Side-chain replacements in a minibinder against an HTH cro/C1-type domain-containing protein

The surface covered by the binder lay in the N-terminal half of the target, an HTH cro/C1-type domain-containing protein, and was formed by helices and their adjoining loops. All structures were predictions, and effects on binding were judged from those computed interfaces rather than measured.

Target sequence: MSKLYERVREARSFTKLTQEALAGELGVTRSAVAQWEMAEGTAPSVENLIGLAKRSGMAFEYLATGRGERTFGPPVSAIAEEPAQYRRLDDQQRVLLSRFDTLAPRQRSGLLDLLLAETKTRRRR

Starting binder, 72 residues: QSHMYYLSKKLTRLGRKALVTGDPEVKEEAGRAYAEYLRVEARGGPPTPEELAEREAYKAEVDADEDEDEDA

Each mutant was compared with the template, the best design up to that point. The first template was the starting binder, which could not be placed reliably on the target.

1. Lys9Met in binder helix 1 and Lys27Phe in helix 2 exchanged two positive charges for hydrophobic side chains. Neither lysine had an assignable partner. The pair was computed to be unfavorable and was dropped. The mutant also lacked a dependable placement, so no contacts could explain the result.

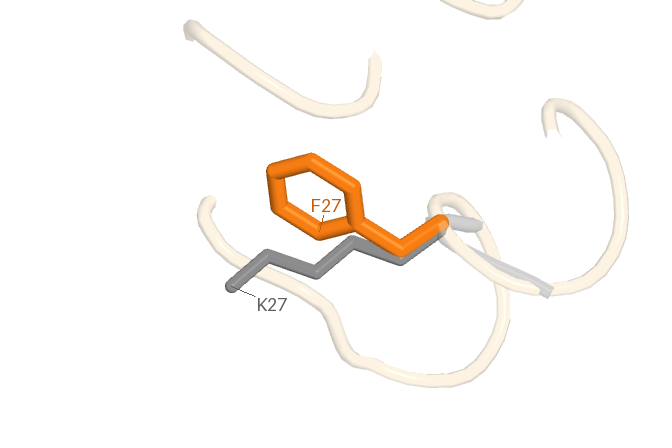
Lys27Phe, with the old side chain gray and the new one orange; target residues, blue in the close-ups, are too distant to appear here. Each close-up shows one of several predicted models, with close polar atoms joined by dashes; only those that persist from model to model count as bonds in the text.

2. Tyr34Phe removed a hydroxyl from a helix 2 residue whose contacts were likewise unknown. The predicted gain was large, and this mutant became the template. The binder now had a defined position, with Phe34 against target Ser45, Val46 and Leu49. This largely nonpolar patch probably suited a plain ring better than one whose hydroxyl would have to shed water on burial.

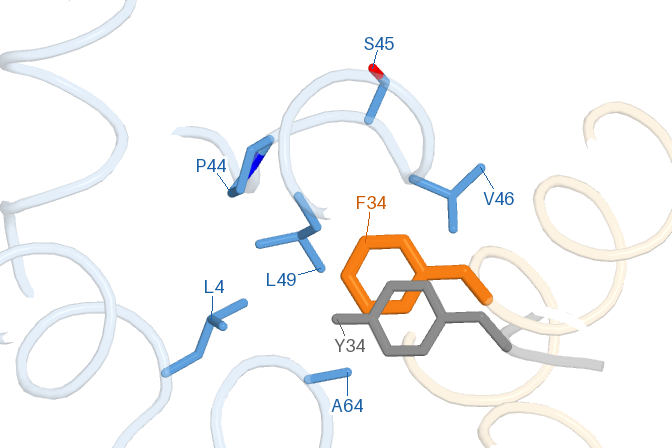
Tyr34Phe with target Leu4, Pro44, Ser45, Val46, Leu49 and Ala64.

3. Gly15Ala added a methyl group in helix 1, where the glycine only grazed target Ile50 and Phe60. The modelled interaction got stronger, and the replacement was kept. Ala15 rested against both residues, probably filling a small hydrophobic gap while steadying the helix. The binder shifted, and its Ser8 gained hydrogen bonds to target Glu61 and Thr65, although its Ala30 left target Val46 and its Phe34 left target Ser45.

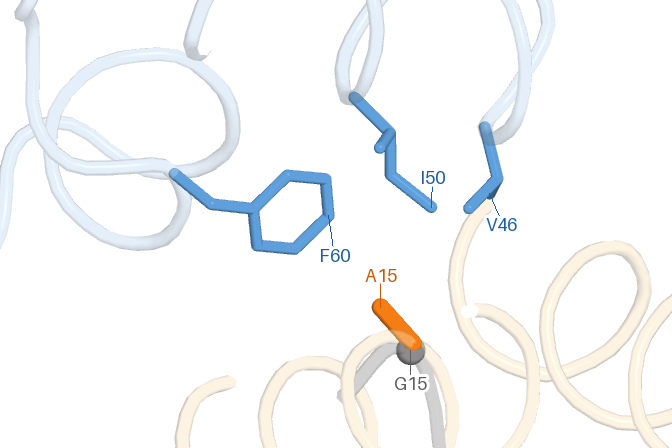
Gly15Ala with target Val46, Ile50 and Phe60.

4. Leu19Asp in helix 1 was combined with Gly31Asn in helix 2. The leucine had lain against target Ile50 and Lys54, and the glycine had brushed target Val46. The modelled interface improved, and both replacements entered the template. Asp19 stayed against Ile50 and formed a salt bridge with Lys54, while Asn31 leaned on Val46 and hydrogen-bonded to its backbone. In the adjusted pose, binder Ala30 regained Val46 and binder Phe34 reached target Leu4, while binder Thr12 drew back from target Glu61. Either new polar pairing could have supplied the benefit.

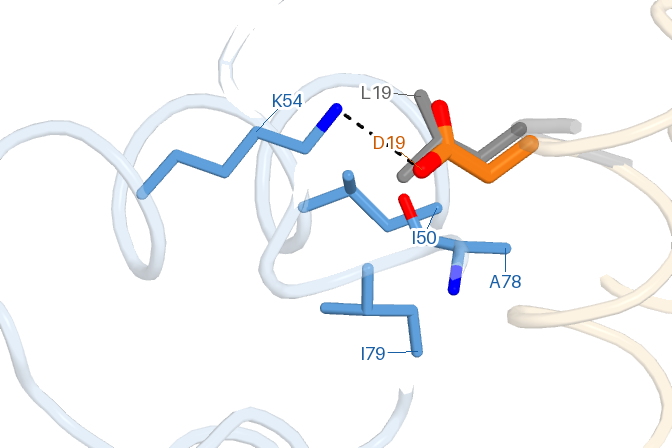
Leu19Asp with target Ile50, Lys54, Ala78 and Ile79.

5. Leu38Pro altered a helix 2 residue in faint contact with target Leu4 and Ala43. It was expected to hurt and was not kept. Pro38 had no persistent partner, and the binder moved, bringing its Ser8 and Thr12 against target Glu61. Proline cannot donate a backbone hydrogen bond, so it may have disturbed the helix one turn from binder Phe34.

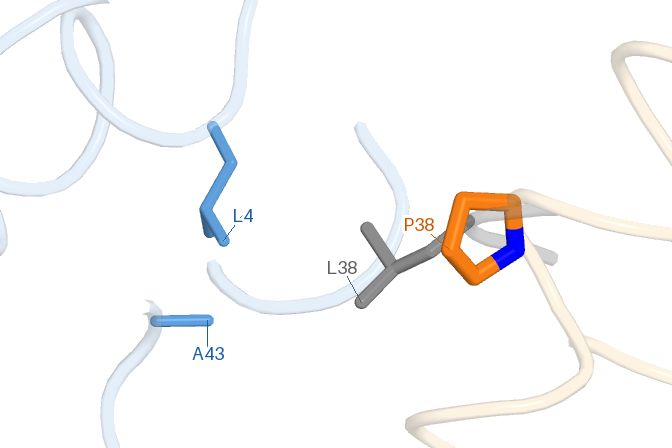
Leu38Pro with target Leu4 and Ala43.

6. Gln1Glu at the binder's N-terminus accompanied Arg16Pro in helix 1. The glutamine had skimmed target Arg67, and the arginine had no regular partner. The predicted loss was large, and the template stood. Neither new residue held a contact. Binder Tyr5 settled against Arg67, but binder Ser8 lost its hydrogen bonds to target Glu61 and Thr65, and binder Lys9 no longer lay against Glu61. A proline distorting the helix was the likelier cause, though it was not tested alone.

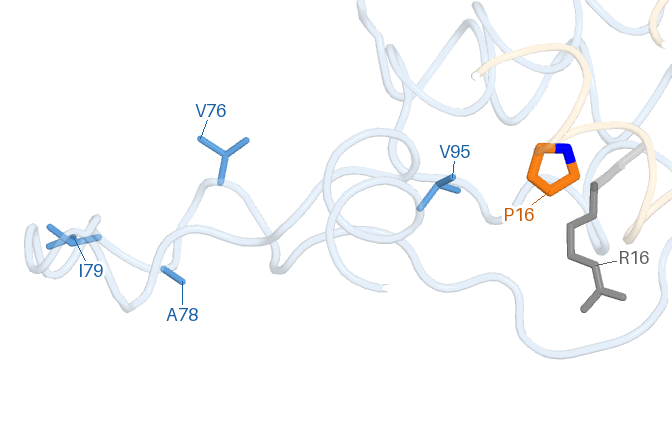
Arg16Pro with target Val76, Ala78, Ile79 and Val95.

7. Thr12Ala in helix 1 was paired with Phe34Tyr. The threonine had lightly touched target Phe60 and Glu61, and the phenylalanine had sat among target Leu4, Val46, Leu49 and Ala64. The modelled interaction got weaker, and both were discarded. Ala12 met Glu61, and Tyr34 hydrogen-bonded to the Ala64 backbone but lost Leu4 as the binder shifted. Together with mutant 2, this suggested that the hydroxyl cost more than its bond returned, although Ala12 may have contributed.

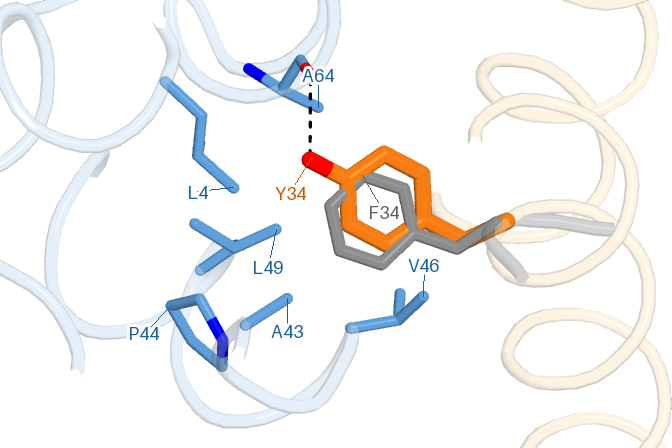
Phe34Tyr with target Leu4, Ala43, Pro44, Val46, Leu49 and Ala64.

8. Met4Tyr and Leu11Tyr put two aromatic rings on helix 1. The methionine had been in marginal contact with target Arg67, and the leucine had pressed against target Phe60. The pair was computed to be strongly unfavorable and was set aside. The binder could no longer be positioned reliably. Crowding near Phe60 by the larger, more polar Tyr11 was plausible, but there were no contacts to confirm it.

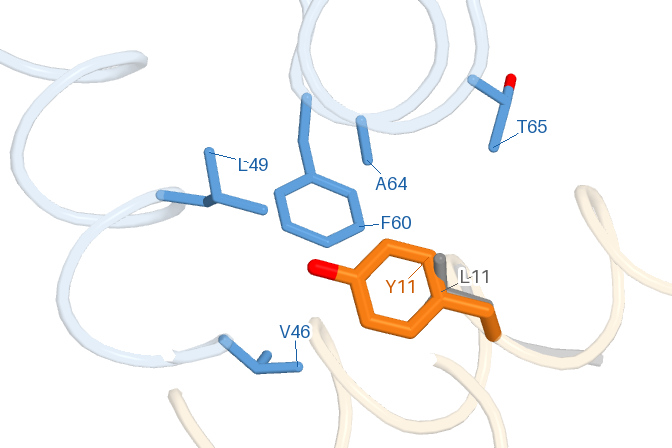
Leu11Tyr laid onto the template's pose, with target Val46, Leu49, Phe60, Ala64 and Thr65.

9. Phe34Val shortened the side chain that spanned target Leu4, Val46, Leu49 and Ala64. The modelled interface deteriorated, so phenylalanine stayed. Val34 reached only Val46, and a shift that brought binder Leu11 against target Thr65 did not compensate. Hydrophobicity alone seemed insufficient here without the reach of a ring.

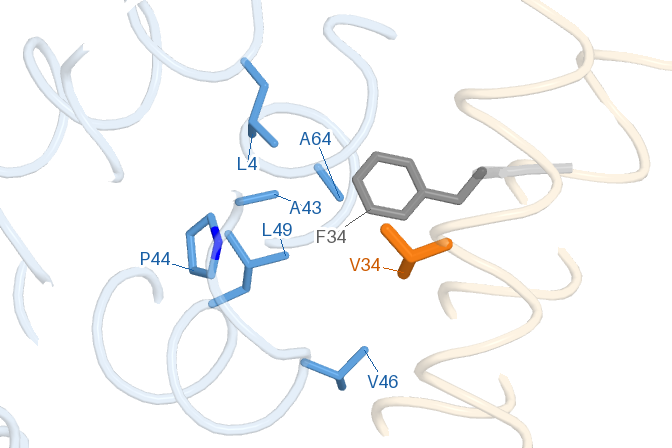
Phe34Val with target Leu4, Ala43, Pro44, Val46, Leu49 and Ala64.

10. Tyr5Thr removed a helix 1 ring that made glancing contact with target Arg67. The modelled interaction was essentially unchanged, and the template was retained. The binder moved, but Thr5 touched Arg67 just as lightly, suggesting that the ring had contributed little.

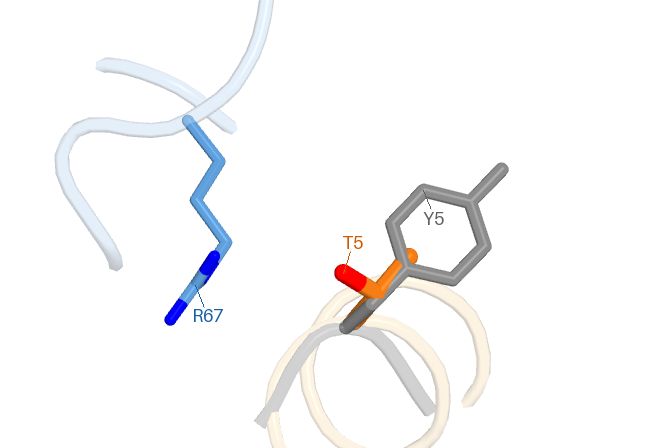
Tyr5Thr with target Arg67.

11. Thr12Val exchanged a hydroxyl for a methyl at the fringe of target Phe60 and Glu61. It was computed to be neutral and was not adopted. Val12 fitted more closely against both, while binder Lys9 ceased to lie against Glu61. The two effects may have cancelled.

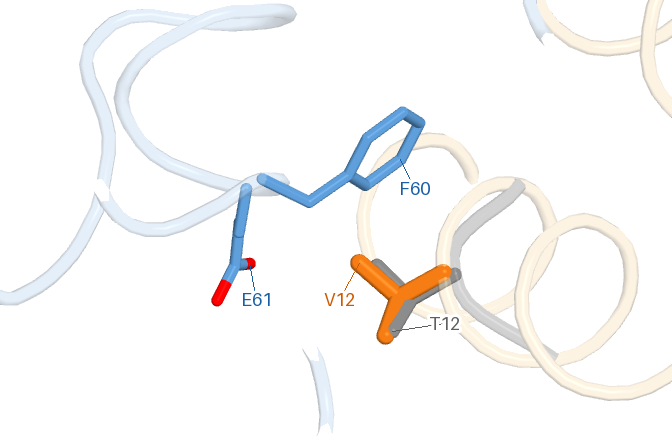
Thr12Val with target Phe60 and Glu61.

12. Val20Ile enlarged a helix 1 residue that had no lasting target contact. There was no clear predicted gain or loss, and valine remained. In a shifted pose Ile20 reached target Leu112, but this contact outside the main site apparently added little.

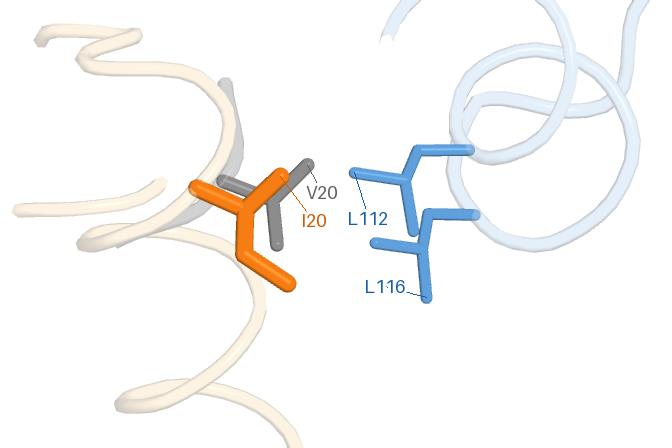
Val20Ile with target Leu112 and Leu116.

13. Asp19Phe and Asn31Met made two polar positions hydrophobic. The aspartate had touched target Ile50 and paired with target Lys54, and the asparagine had bonded to the target's Val46 backbone. The modelled interface deteriorated sharply, and neither was kept. Phe19 lay against Ile50, Lys54 and target Tyr86 without a salt bridge, and Met31 merely grazed Val46. The displaced binder also lost its Ala30 contact with Val46 and its Phe34 contact with target Leu4. Added nonpolar surface apparently could not replace the polar pairings, though their shares remained unresolved.

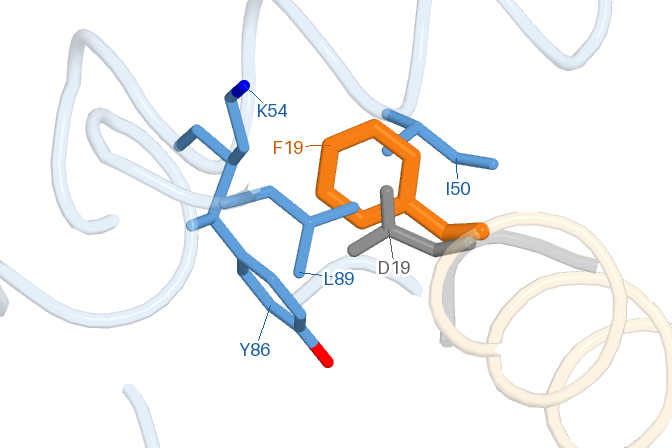
Asp19Phe with target Ile50, Lys54, Tyr86 and Leu89.

14. Tyr5Ala was combined with Asn31Leu. The tyrosine had brushed target Arg67, while the asparagine had sat against target Val46 and bonded to its backbone. The pair was expected to hurt greatly and was dropped. No trustworthy placement remained. Since threonine had been tolerated at binder position 5, suspicion fell on Leu31, which resembled asparagine in size but could not form its hydrogen bond. That remained an inference.

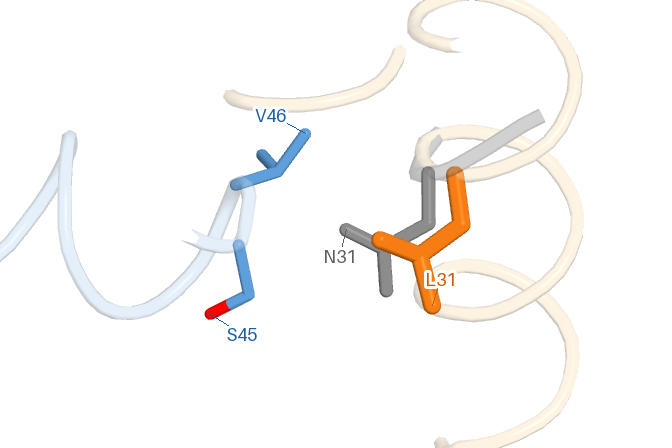
Asn31Leu laid onto the template's pose, with target Ser45 and Val46.

15. Tyr37Phe removed the hydroxyl from a helix 2 ring resting on target Thr65. The modelled interaction stayed about as strong, and the template was unchanged. Phe37 kept that contact, and a shift brought binder Thr12 against target Glu61. The hydroxyl seemed to matter little here, unlike at binder position 34.

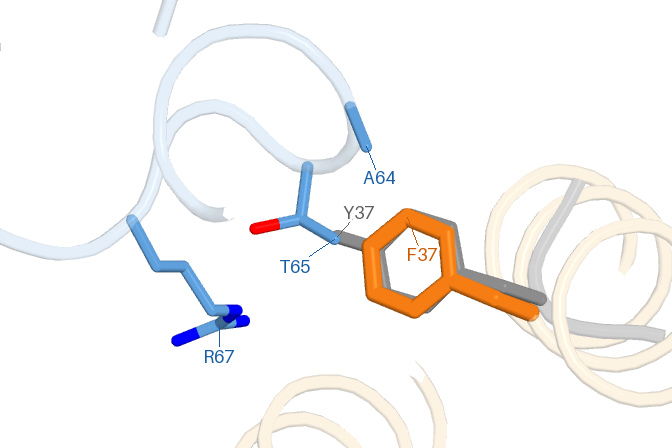
Tyr37Phe with target Ala64, Thr65 and Arg67.

16. Lys27Ala truncated a helix 2 side chain that lay along target Glu47 and formed a salt bridge with it. The computed effect was negligible, and lysine was retained. Ala27 hardly reached Glu47, while binder Thr12 gained contact with target Glu61. The bridge may have been worth little because water competes well for exposed charges.

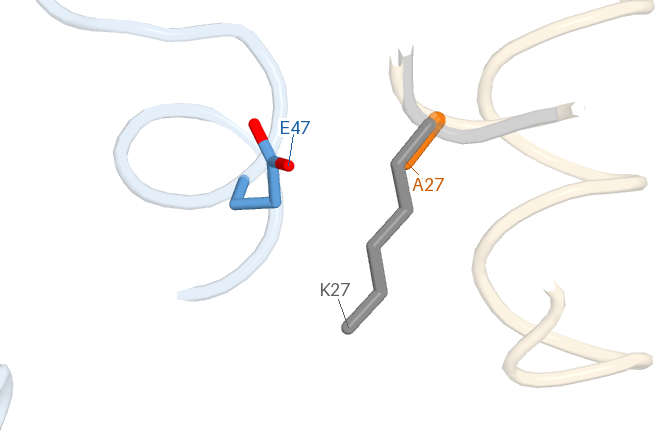
Lys27Ala with target Glu47.

17. Arg16Leu was paired with Phe34Ile. The arginine had no stable partner, whereas the phenylalanine had covered target Leu4, Val46, Leu49 and Ala64. The result was a predicted loss, and both were discarded. Leu16 found no partner either. Ile34 held only Val46 and Leu49, and binder Leu11 shifted against target Thr65. The resemblance to mutant 9 pointed to an underfilled patch, although an effect of Leu16 could not be excluded.

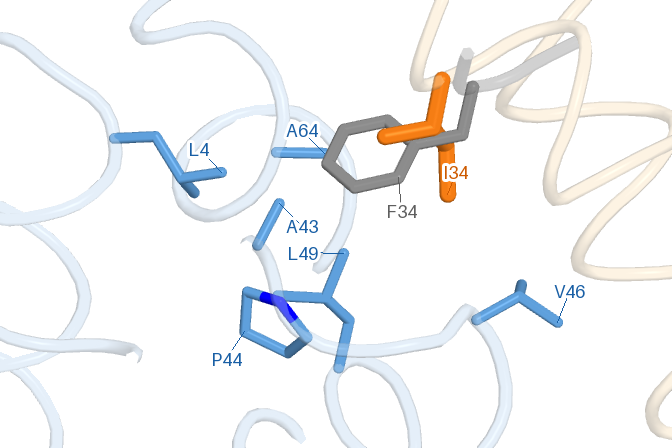
Phe34Ile with target Leu4, Ala43, Pro44, Val46, Leu49 and Ala64.

18. Phe34Trp enlarged the ring lying among target Leu4, Val46, Leu49 and Ala64. It was expected neither to help nor to hurt, and phenylalanine stayed. Trp34 preserved those contacts, added target Ser45 and hydrogen-bonded to the target's Pro44 backbone, while binder Thr12 met target Glu61. The patch accommodated the larger ring, but the contacts did not explain why no benefit followed.

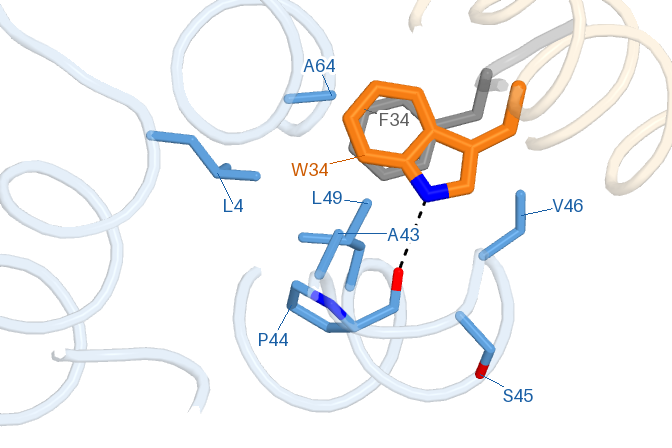
Phe34Trp with target Leu4, Ala43, Pro44, Ser45, Val46, Leu49 and Ala64.

19. Ser8Phe and Thr12Val both lay in helix 1. The serine had hydrogen-bonded to target Glu61 and Thr65, and the threonine had skimmed target Phe60 and Glu61. The modelled interface held about level, and the pair was not adopted. Phe8 spread across Glu61, Thr65 and target Arg67, Val12 touched Glu61, and binder Lys9 lost both its close contact and its salt bridge with Glu61. Since Thr12Val alone had been neutral, the ring's broader contact may have offset the lost polar bonds.

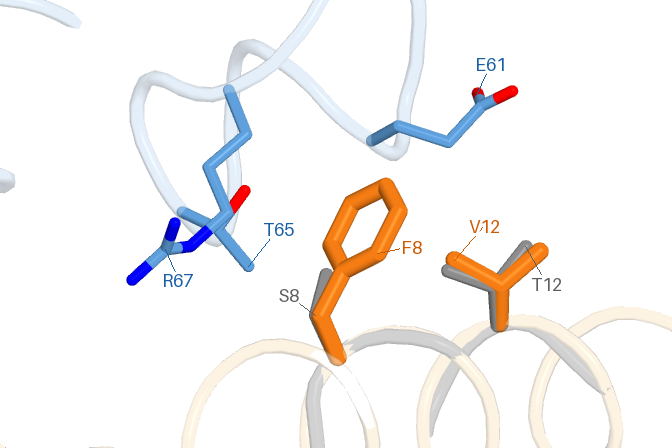
Ser8Phe and Thr12Val with target Glu61, Thr65 and Arg67.

The best design overall was mutant 4, carrying Gly15Ala, Leu19Asp, Gly31Asn and Tyr34Phe. Its modelled interaction was far stronger than that of the starting binder, and its interface was predicted with confidence.

Final binder: QSHMYYLSKKLTRLARKADVTGDPEVKEEANRAFAEYLRVEARGGPPTPEELAEREAYKAEVDADEDEDEDA

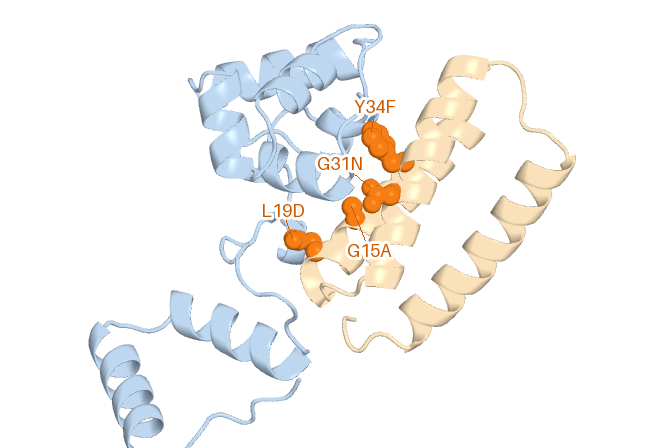
The whole final complex, with the target pale blue, the binder pale orange and the side chains that differ from the start as orange spheres.

The predictions favored a hydrophobic center flanked by matched polar groups. The target patch of Leu4, Val46, Leu49 and Ala64 was best served by phenylalanine or tryptophan at binder position 34. Target Ile50 and Phe60 preferred alanine to glycine at binder position 15, with binder Leu11 also against Phe60. Aspartate at binder position 19, facing target Lys54, and asparagine at 31, bonding to the target's Val46 backbone, were favored as a pair.

The margins were more permissive. Binder Ser8, Lys9 and Tyr37 covered target Glu61 and Thr65, yet phenylalanine was tolerated at 8 or 37, and the bridge from binder Lys27 to target Glu47 appeared dispensable. The predictions argued against tyrosine or short branched side chains at binder position 34, hydrophobic replacements of the polar pair at 19 and 31, proline within the contacting helices and, less certainly, a bulky ring at position 11.